The surface this nanobody covers is a stretch of strand, with neighbouring loops and part of a helix, on a nuclear transport factor 2 family protein from Bacteroidota. The structures and effects described here are all computed predictions, and none has been tested experimentally.

Target sequence: MTTQDVANRLVELMRMGQVQQVQEELYADDVTSTEPAHSPIPSATGKNAVMQKGAAFAAMIETRHGGSFSDAVVGGRYFSCAMTLDATFKEKGRMNLEEICVFEVKEGKIVSDQFFF

Starting nanobody: QVQLQESGGGLVQAGGSLRLSCTVSGRISYGSYTGWFRQAAGKGREFVAAMQVFMGKTYHTDSVKGRFTISKDSAKNTMYLQMNSLKPEDTAVYYCAHDNRGSLQENPEAVDNWGQGTQVTVSS

The two are predicted to dock like this:
């Protein structure tokens, strides 16, 4: 799979809400996931740790009010997408996430992701 | 963006207690901070306390540590500042502040949104 192929598949799955499938299918075993320093969610290394972090975040959501995932912009071995989420979180209230996601691809797999907000 | 509504100011004797409230409405980022600044007559605004809205980690300036506690009621979208053991030096206009940049802003010039302010007066 090319970088564009990986990006297209990721966007397809994310628009269907299948975050766990994205990570299972497209993430490398030694993937790194980097959060900004001010994020309440920590950075993680390794596919299992990244998937567990994602599941824990999803479990905090009481009600999903809306969201979006943009088409990808591809440059070399990287691609970027814009993501939005409007949700009520358990015991934390209604909050909004708007971020840029950047993904690095090697040998048809995502080897790193980073988030900017 | 966000609107901030303060309440709870007033006159209190030294050694007394007061609780300020700040109701936050609008689009709240999960990485944001809400907190309190104060401004004494003839001085600039100074940082008092803040909370990271999603995770709840709190920060207090040294002069209020142990006396002031910041907390929230997420069901009411309300942030509180419990002020105990009040001193005349605590007399100021107290402002609720909200920062969307996802970092703690102790510099008032960096704050995104301000409330209207509420007067706290501590008599000797």
């Amino acid at each position: 799979m090319t970088t564009q192929d990986v990006a297209n598949r990721l966007v397809e799955l994310m628009r269907m809400g299948q975050v766990q499938q994205v990570q299972e299918e497209l993430y490398a075993d030694d993937v790194t996931s980097t959060e900004p320093a001010h994020s309440p969610i920590p950075s993680a290394t390794g596919k299992n740790a990244v998937m567990q972090k994602g599941a824990a975040f999803a479990a905090m959501i009481e009600t999903r009010h809306g969201g979006s995932f943009s088409d990808a912009v591809v440059g070399g071995r990287y691609f970027s997408c814009a993501m939005t989420l409007d949700a009520t979180f358990k015991e934390k209230g209604r909050m909004n996430l708007e971020e840029i996601c950047v993904f690095e691809v090697k040998e048809g797999k995502i080897v790193s992701d980073q988030f900017f907000f | 963006q966000v609107q901030l509504q303060e309440s709870g100011g007033g006159l209190v004797q030294a050694g007394g207690s007061l609780r300020l409230s700040c109701t936050v409405s609008g689009r709240i980022s999960y990485g944001s901070y809400t907190g309190w600044f104060r401004q004494a007559a003839g001085k600039g605004r100074e940082f008092v306390a803040a909370m990271q809205v999603f995770m709840g980690k709190t920060y207090h300036t040294d002069s209020v540590k142990g006396r002031f506690t910041i907390s929230k009621d997420s069901a009411k979208n309300t942030m509180y500042l419990q002020m105990n053991s009040l001193k005349p030096e605590d007399t100021a206009v107290y402002y609720c502040a909200h920062d969307n940049r996802g970092s703690l802003q102790e510099n008032p010039e960096a704050v995104d949104n301000w409330g209207q302010g509420t007067q706290v007066t501590v008599s000797s």

Numbering runs sequentially along each chain and follows no antibody scheme. Each trial changes the nanobody and is compared with the baseline, the best design up to that point.

Phe54 in CDR2 rests against the target's Pro40, Met60, Phe89, Lys92 and Met95. What does Phe54Tyr do? Predicted affinity is lower, and the change is dropped. No reliable pose emerges, but the added hydroxyl may be hard to accommodate in such greasy surroundings.

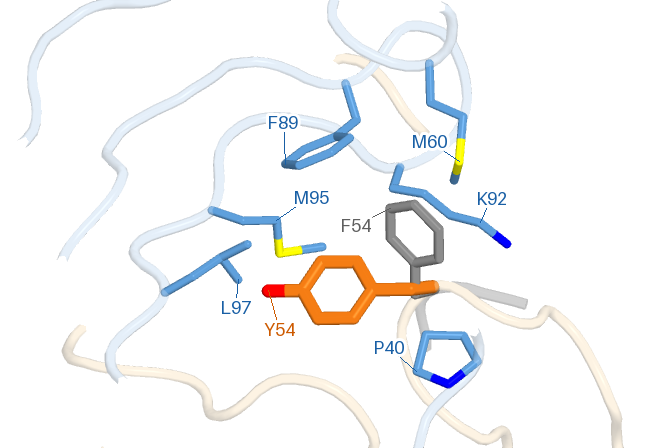
Phe54Tyr near the target's Pro40, Met60 and Phe89, with the old side chain gray, the new one orange and target residues blue. Dashes in these pictures mark polar contacts in a single prediction; the text counts only contacts that most of the models share.

Ser29 in CDR1 only grazes the target's Asn96. How does Ser29His fare? It ranks far better and becomes the baseline. The histidine lies against the target's Leu97, Glu98 and Phe117 and hydrogen-bonds to the Glu98 backbone, while the binder's Tyr30 gains contact with the target's Ile41. The ring probably covers surface that serine was too small to reach.

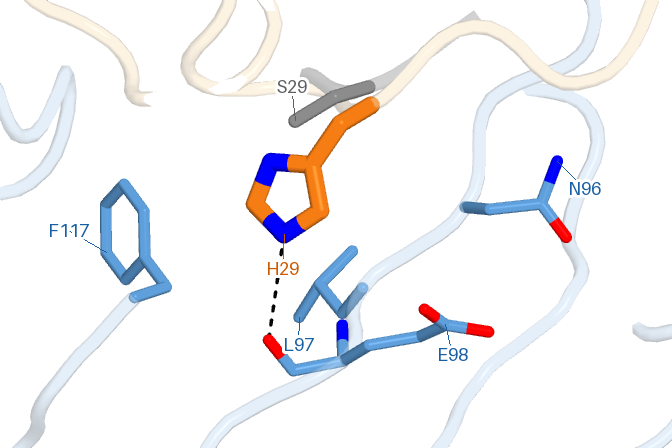
Ser29His with the target's Asn96, Leu97, Glu98 and Phe117.

In CDR2, Gln52 brushes the target's Pro40 and Met55 leans on it. What follows from Gln52Ile/Met55Trp? The pair is predicted to diminish binding sharply and is discarded. Trp55 still meets Pro40, Ile52 just reaches the target's His38, and the binder's Tyr30 loses its Ile41 contact. Added bulk may shift the loops, though neither change can be blamed alone.

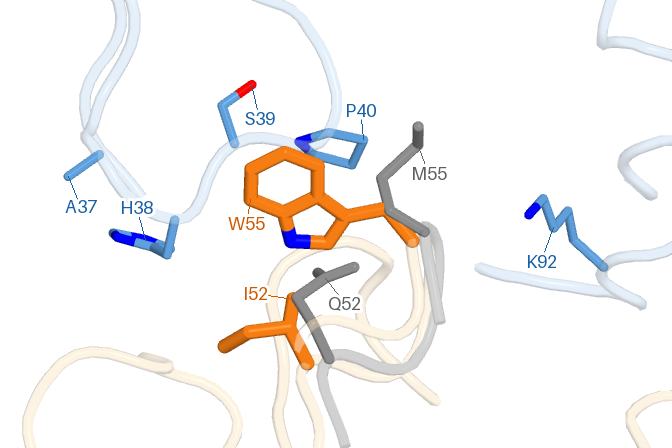
Gln52Ile/Met55Trp beside the target's His38 and Pro40.

Gly102 in CDR3 makes only glancing contact with the target's His38. What is the effect of Gly102Asp? It is predicted to be severely damaging, so glycine stays. Without a dependable pose the cause is uncertain; a charged side chain may fit poorly here, or the loop may need glycine's flexibility.

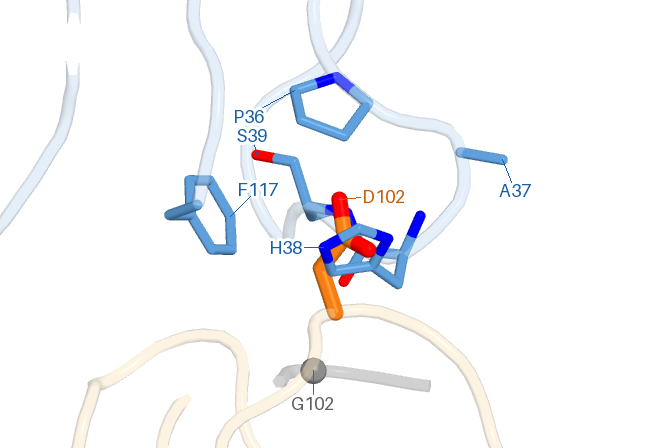
Gly102Asp laid onto the earlier design's pose, near the target's His38 and Phe117.

Ile28 in CDR1 forms a backbone-to-backbone hydrogen bond with the target's Asn96, and Gly102 still skims His38. How does Ile28Leu/Gly102Tyr compare? It ranks worse and is set aside. Leu28 keeps the backbone bond, and Tyr102 contacts the target's His38 and Phe117, with a backbone hydrogen bond to His38. The binder's His29 gains a bond to Asn96 as Arg27 loses one. These contacts do not explain the decline or say which change causes it.

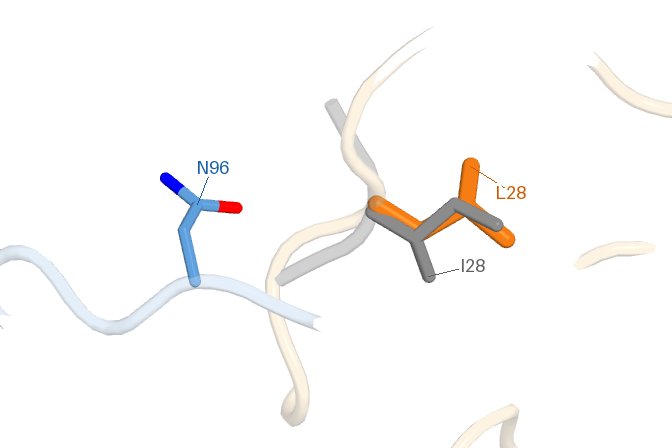
Ile28Leu beside the target's Asn96.

Tyr30 in CDR1 touches the target's Pro40, Ile41, Phe57, Met95, Leu97 and Phe117, and pairs with the Asn96 backbone. What happens with Tyr30Gly? Predicted affinity is much lower, and the baseline stands. No trustworthy pose is found. Removing the side chain presumably leaves this hydrophobic patch unfilled and loosens the loop.

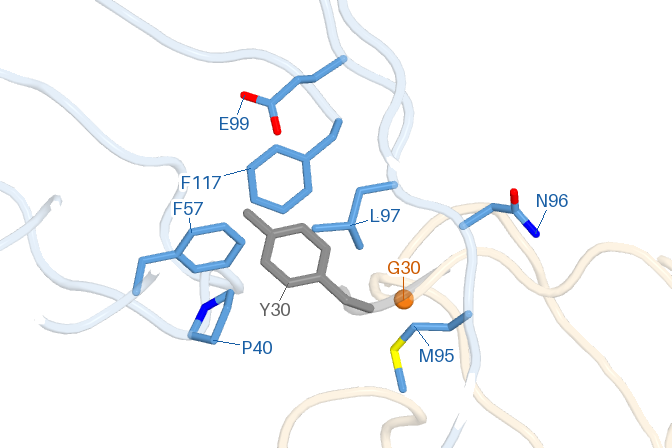
Tyr30Gly with the target's Pro40, Phe57, Met95 and Leu97.

Met55 sits against the target's Pro40. What does Met55Leu bring? The change is predicted to be advantageous and is carried forward. Leucine keeps the Pro40 contact, while the binder's Arg27 loses its salt bridge to the target's Glu98. The contacts offer no clear reason for the gain.

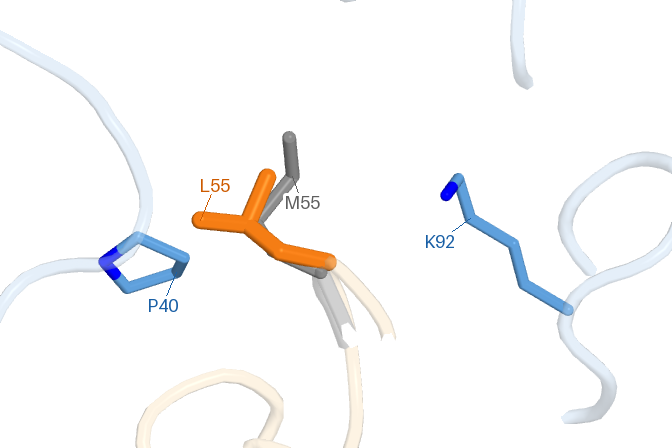
Met55Leu near the target's Pro40 and Lys92.

Tyr30 covers the hydrophobic patch, while Arg101 in CDR3 hardly reaches the target's His38. Where does Tyr30Ile/Arg101Asn rank? It ranks better, and both changes join the baseline. Ile30 keeps the backbone pairing and meets the target's Pro40, Phe57, Phe89, Met95 and Leu97, giving up Ile41 and Phe117. Asn101 makes no lasting contact. Elsewhere on the binder, Arg27 regains its salt bridge, Leu55 moves against His38, and framework Ser74 shifts its hydrogen bond from the target's Lys92 backbone to that of Glu91. A compact, branched side chain may suit the patch, but the credit cannot be divided between the changes.

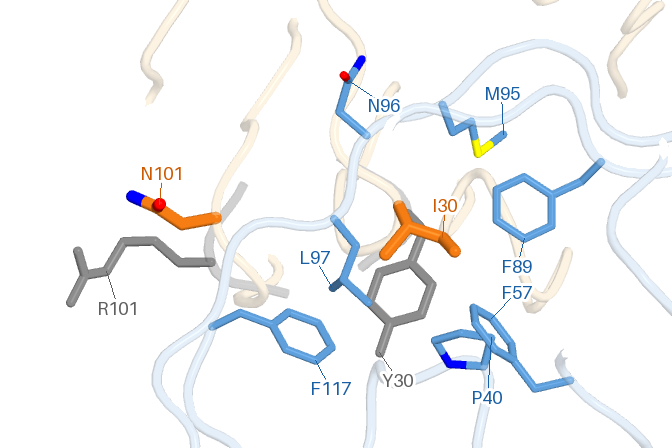
Tyr30Ile/Arg101Asn with the target's Pro40, Phe57, Phe89, Met95 and Leu97.

Leu55 now rests on the target's His38. What comes of Leu55Thr? It is predicted to be tolerated, ranking about level, and leucine is retained. Threonine contacts the target's Pro40, and the binder's Gln52 bonds to the His38 backbone while Ser74 loses its bond to Glu91. These small gains and losses may cancel.

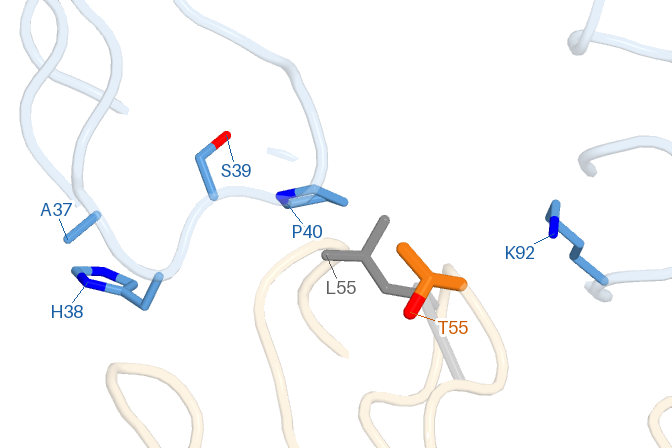
Leu55Thr beside the target's His38 and Pro40.

Ile30 nestles among the target's Pro40, Phe57, Phe89, Met95 and Leu97. How does Ile30Glu perform? Predicted affinity is far lower, so isoleucine remains. Glutamate keeps the backbone pairing and the Leu97 contact but leaves the rest of the patch for the target's Phe117 and Glu99, bonding to the Glu98 backbone. The binder's His29 loses Leu97 and Phe117. Lost hydrophobic contact and repulsion from Glu99 probably both contribute.

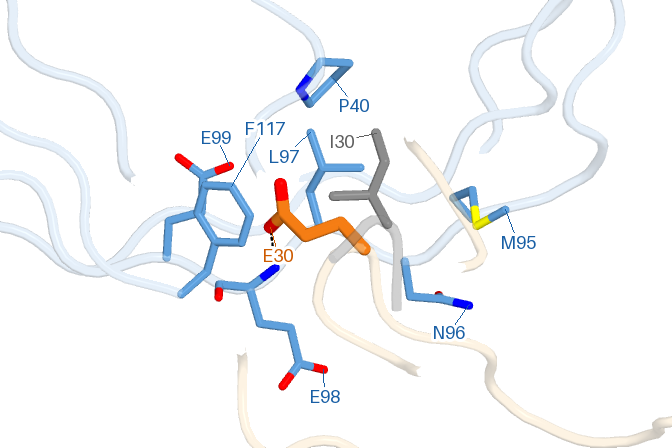
Ile30Glu with the target's Leu97, Glu98, Glu99 and Phe117.

Ile28 meets the target's Asn96 through its backbone. What does Ile28Ser do? It is predicted to diminish binding and is not kept. The backbone bond survives, but the binder's Arg27 leaves the target's Asn96 and Glu98 for a salt bridge with Asp86, close to the like-charged Arg94. Isoleucine may help hold the loop in shape.

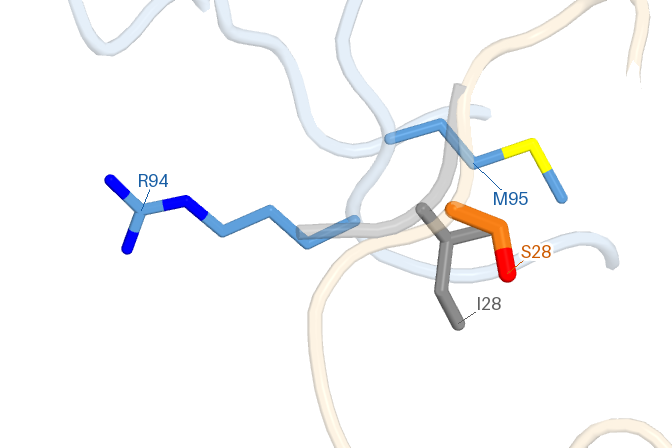
Ile28Ser near the target's Arg94 and Met95.

With Ile28 bonded to the target's Asn96 and Phe54 in the cluster around Met60 and Phe89, what is the result of Ile28Leu/Phe54Met? The pair ranks worse, leaving the baseline unchanged. Leu28 holds the backbone bond, and Met54 keeps phenylalanine's contacts except Met60. The binder's Arg27 again trades its bonds to Asn96 and Glu98 for a place beside the target's Arg94. Either the thinner packing or the altered loop could be responsible.

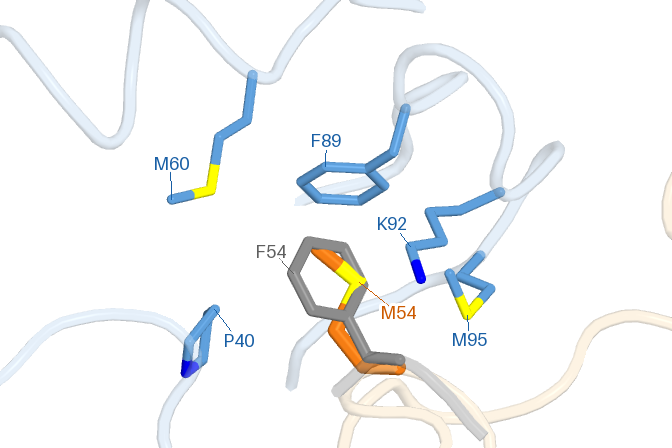
Phe54Met with the target's Pro40, Met60, Phe89, Lys92 and Met95.

Starting again from Ile28 and its backbone bond to the target's Asn96, how does Ile28Val fare? It ranks about the same and is not adopted. The backbone bond persists, and the binder's Arg27 loses its hydrogen bond to Asn96 but keeps its salt bridge. Valine branches next to the backbone as isoleucine does, which may preserve the loop's shape.

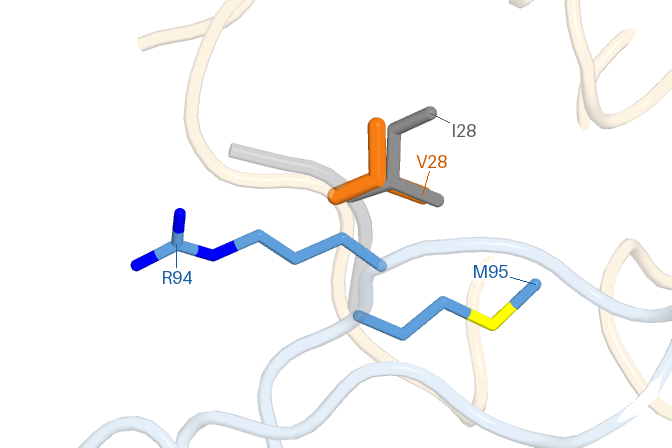
Ile28Val near the target's Arg94 and Met95.

Phe54 lies among the target's Pro40, Met60, Phe89, Lys92 and Met95. What is the effect of Phe54Glu? It is predicted to be highly damaging and is dropped. No convincing pose results. Even with Lys92 nearby, burying a carboxylate among nonpolar residues is probably costly.

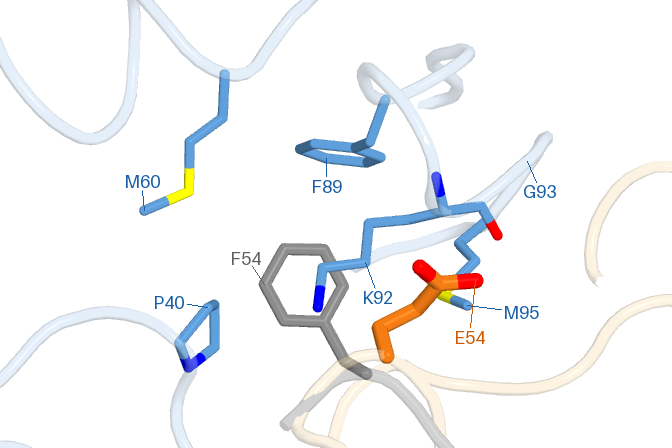
Phe54Glu laid onto the earlier design's pose, near the target's Met60, Phe89 and Lys92.

Ile30 occupies the patch around the target's Phe57, Met95 and Leu97. What happens with Ile30Asn? It ranks far worse, and isoleucine stays. The pose is too uncertain to interpret, but asparagine is similar in size and uncharged, suggesting that polarity itself is unwelcome here.

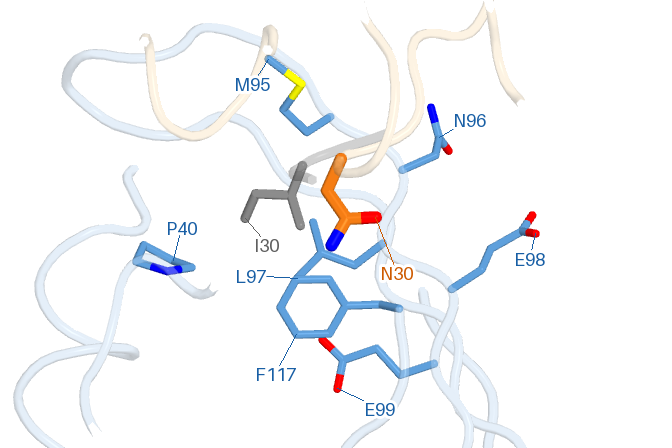
Ile30Asn with the target's Pro40, Met95 and Leu97.

Leu55 leans on the target's His38. How does Leu55Phe compare? Predicted affinity is lower, so leucine is kept. The ring settles against the target's Ser39 and Pro40 instead. This loop may accommodate modest side chains more easily than aromatic ones.

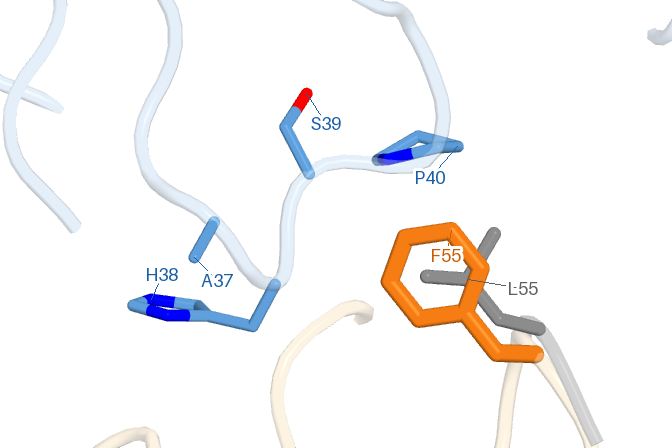
Leu55Phe beside the target's His38, Ser39 and Pro40.

The best design overall carries Ser29His/Tyr30Ile/Met55Leu/Arg101Asn. It ranks far better than the starting nanobody, and its interface is predicted with moderate confidence.

Final nanobody: QVQLQESGGGLVQAGGSLRLSCTVSGRIHIGSYTGWFRQAAGKGREFVAAMQVFLGKTYHTDSVKGRFTISKDSAKNTMYLQMNSLKPEDTAVYYCAHDNNGSLQENPEAVDNWGQGTQVTVSS

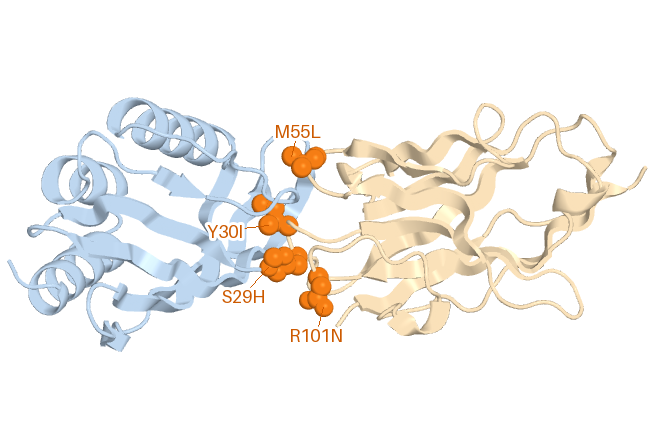
The final complex, with the target pale blue, the binder pale orange and the side chains that differ from the start as orange spheres.

For this target, the predictions favor a binder whose CDR1 backbone pairs with the target's Asn96, with hydrophobic side chains at binder positions 30 and 54 covering the target's Pro40, Phe57, Met60, Phe89, Met95 and Leu97. Isoleucine suits position 30, though it enters alongside Arg101Asn, and phenylalanine is the best residue tried at 54. Histidine at 29 gives the clearest gain, reaching the target's Leu97, Glu98 and Phe117. The predictions also favor isoleucine or valine at 28, leucine or threonine at 55, and glycine at 102. They weigh against glycine or polar residues at 30, a hydroxyl or negative charge at 54, serine at 28, aromatic bulk at 55 and aspartate at 102.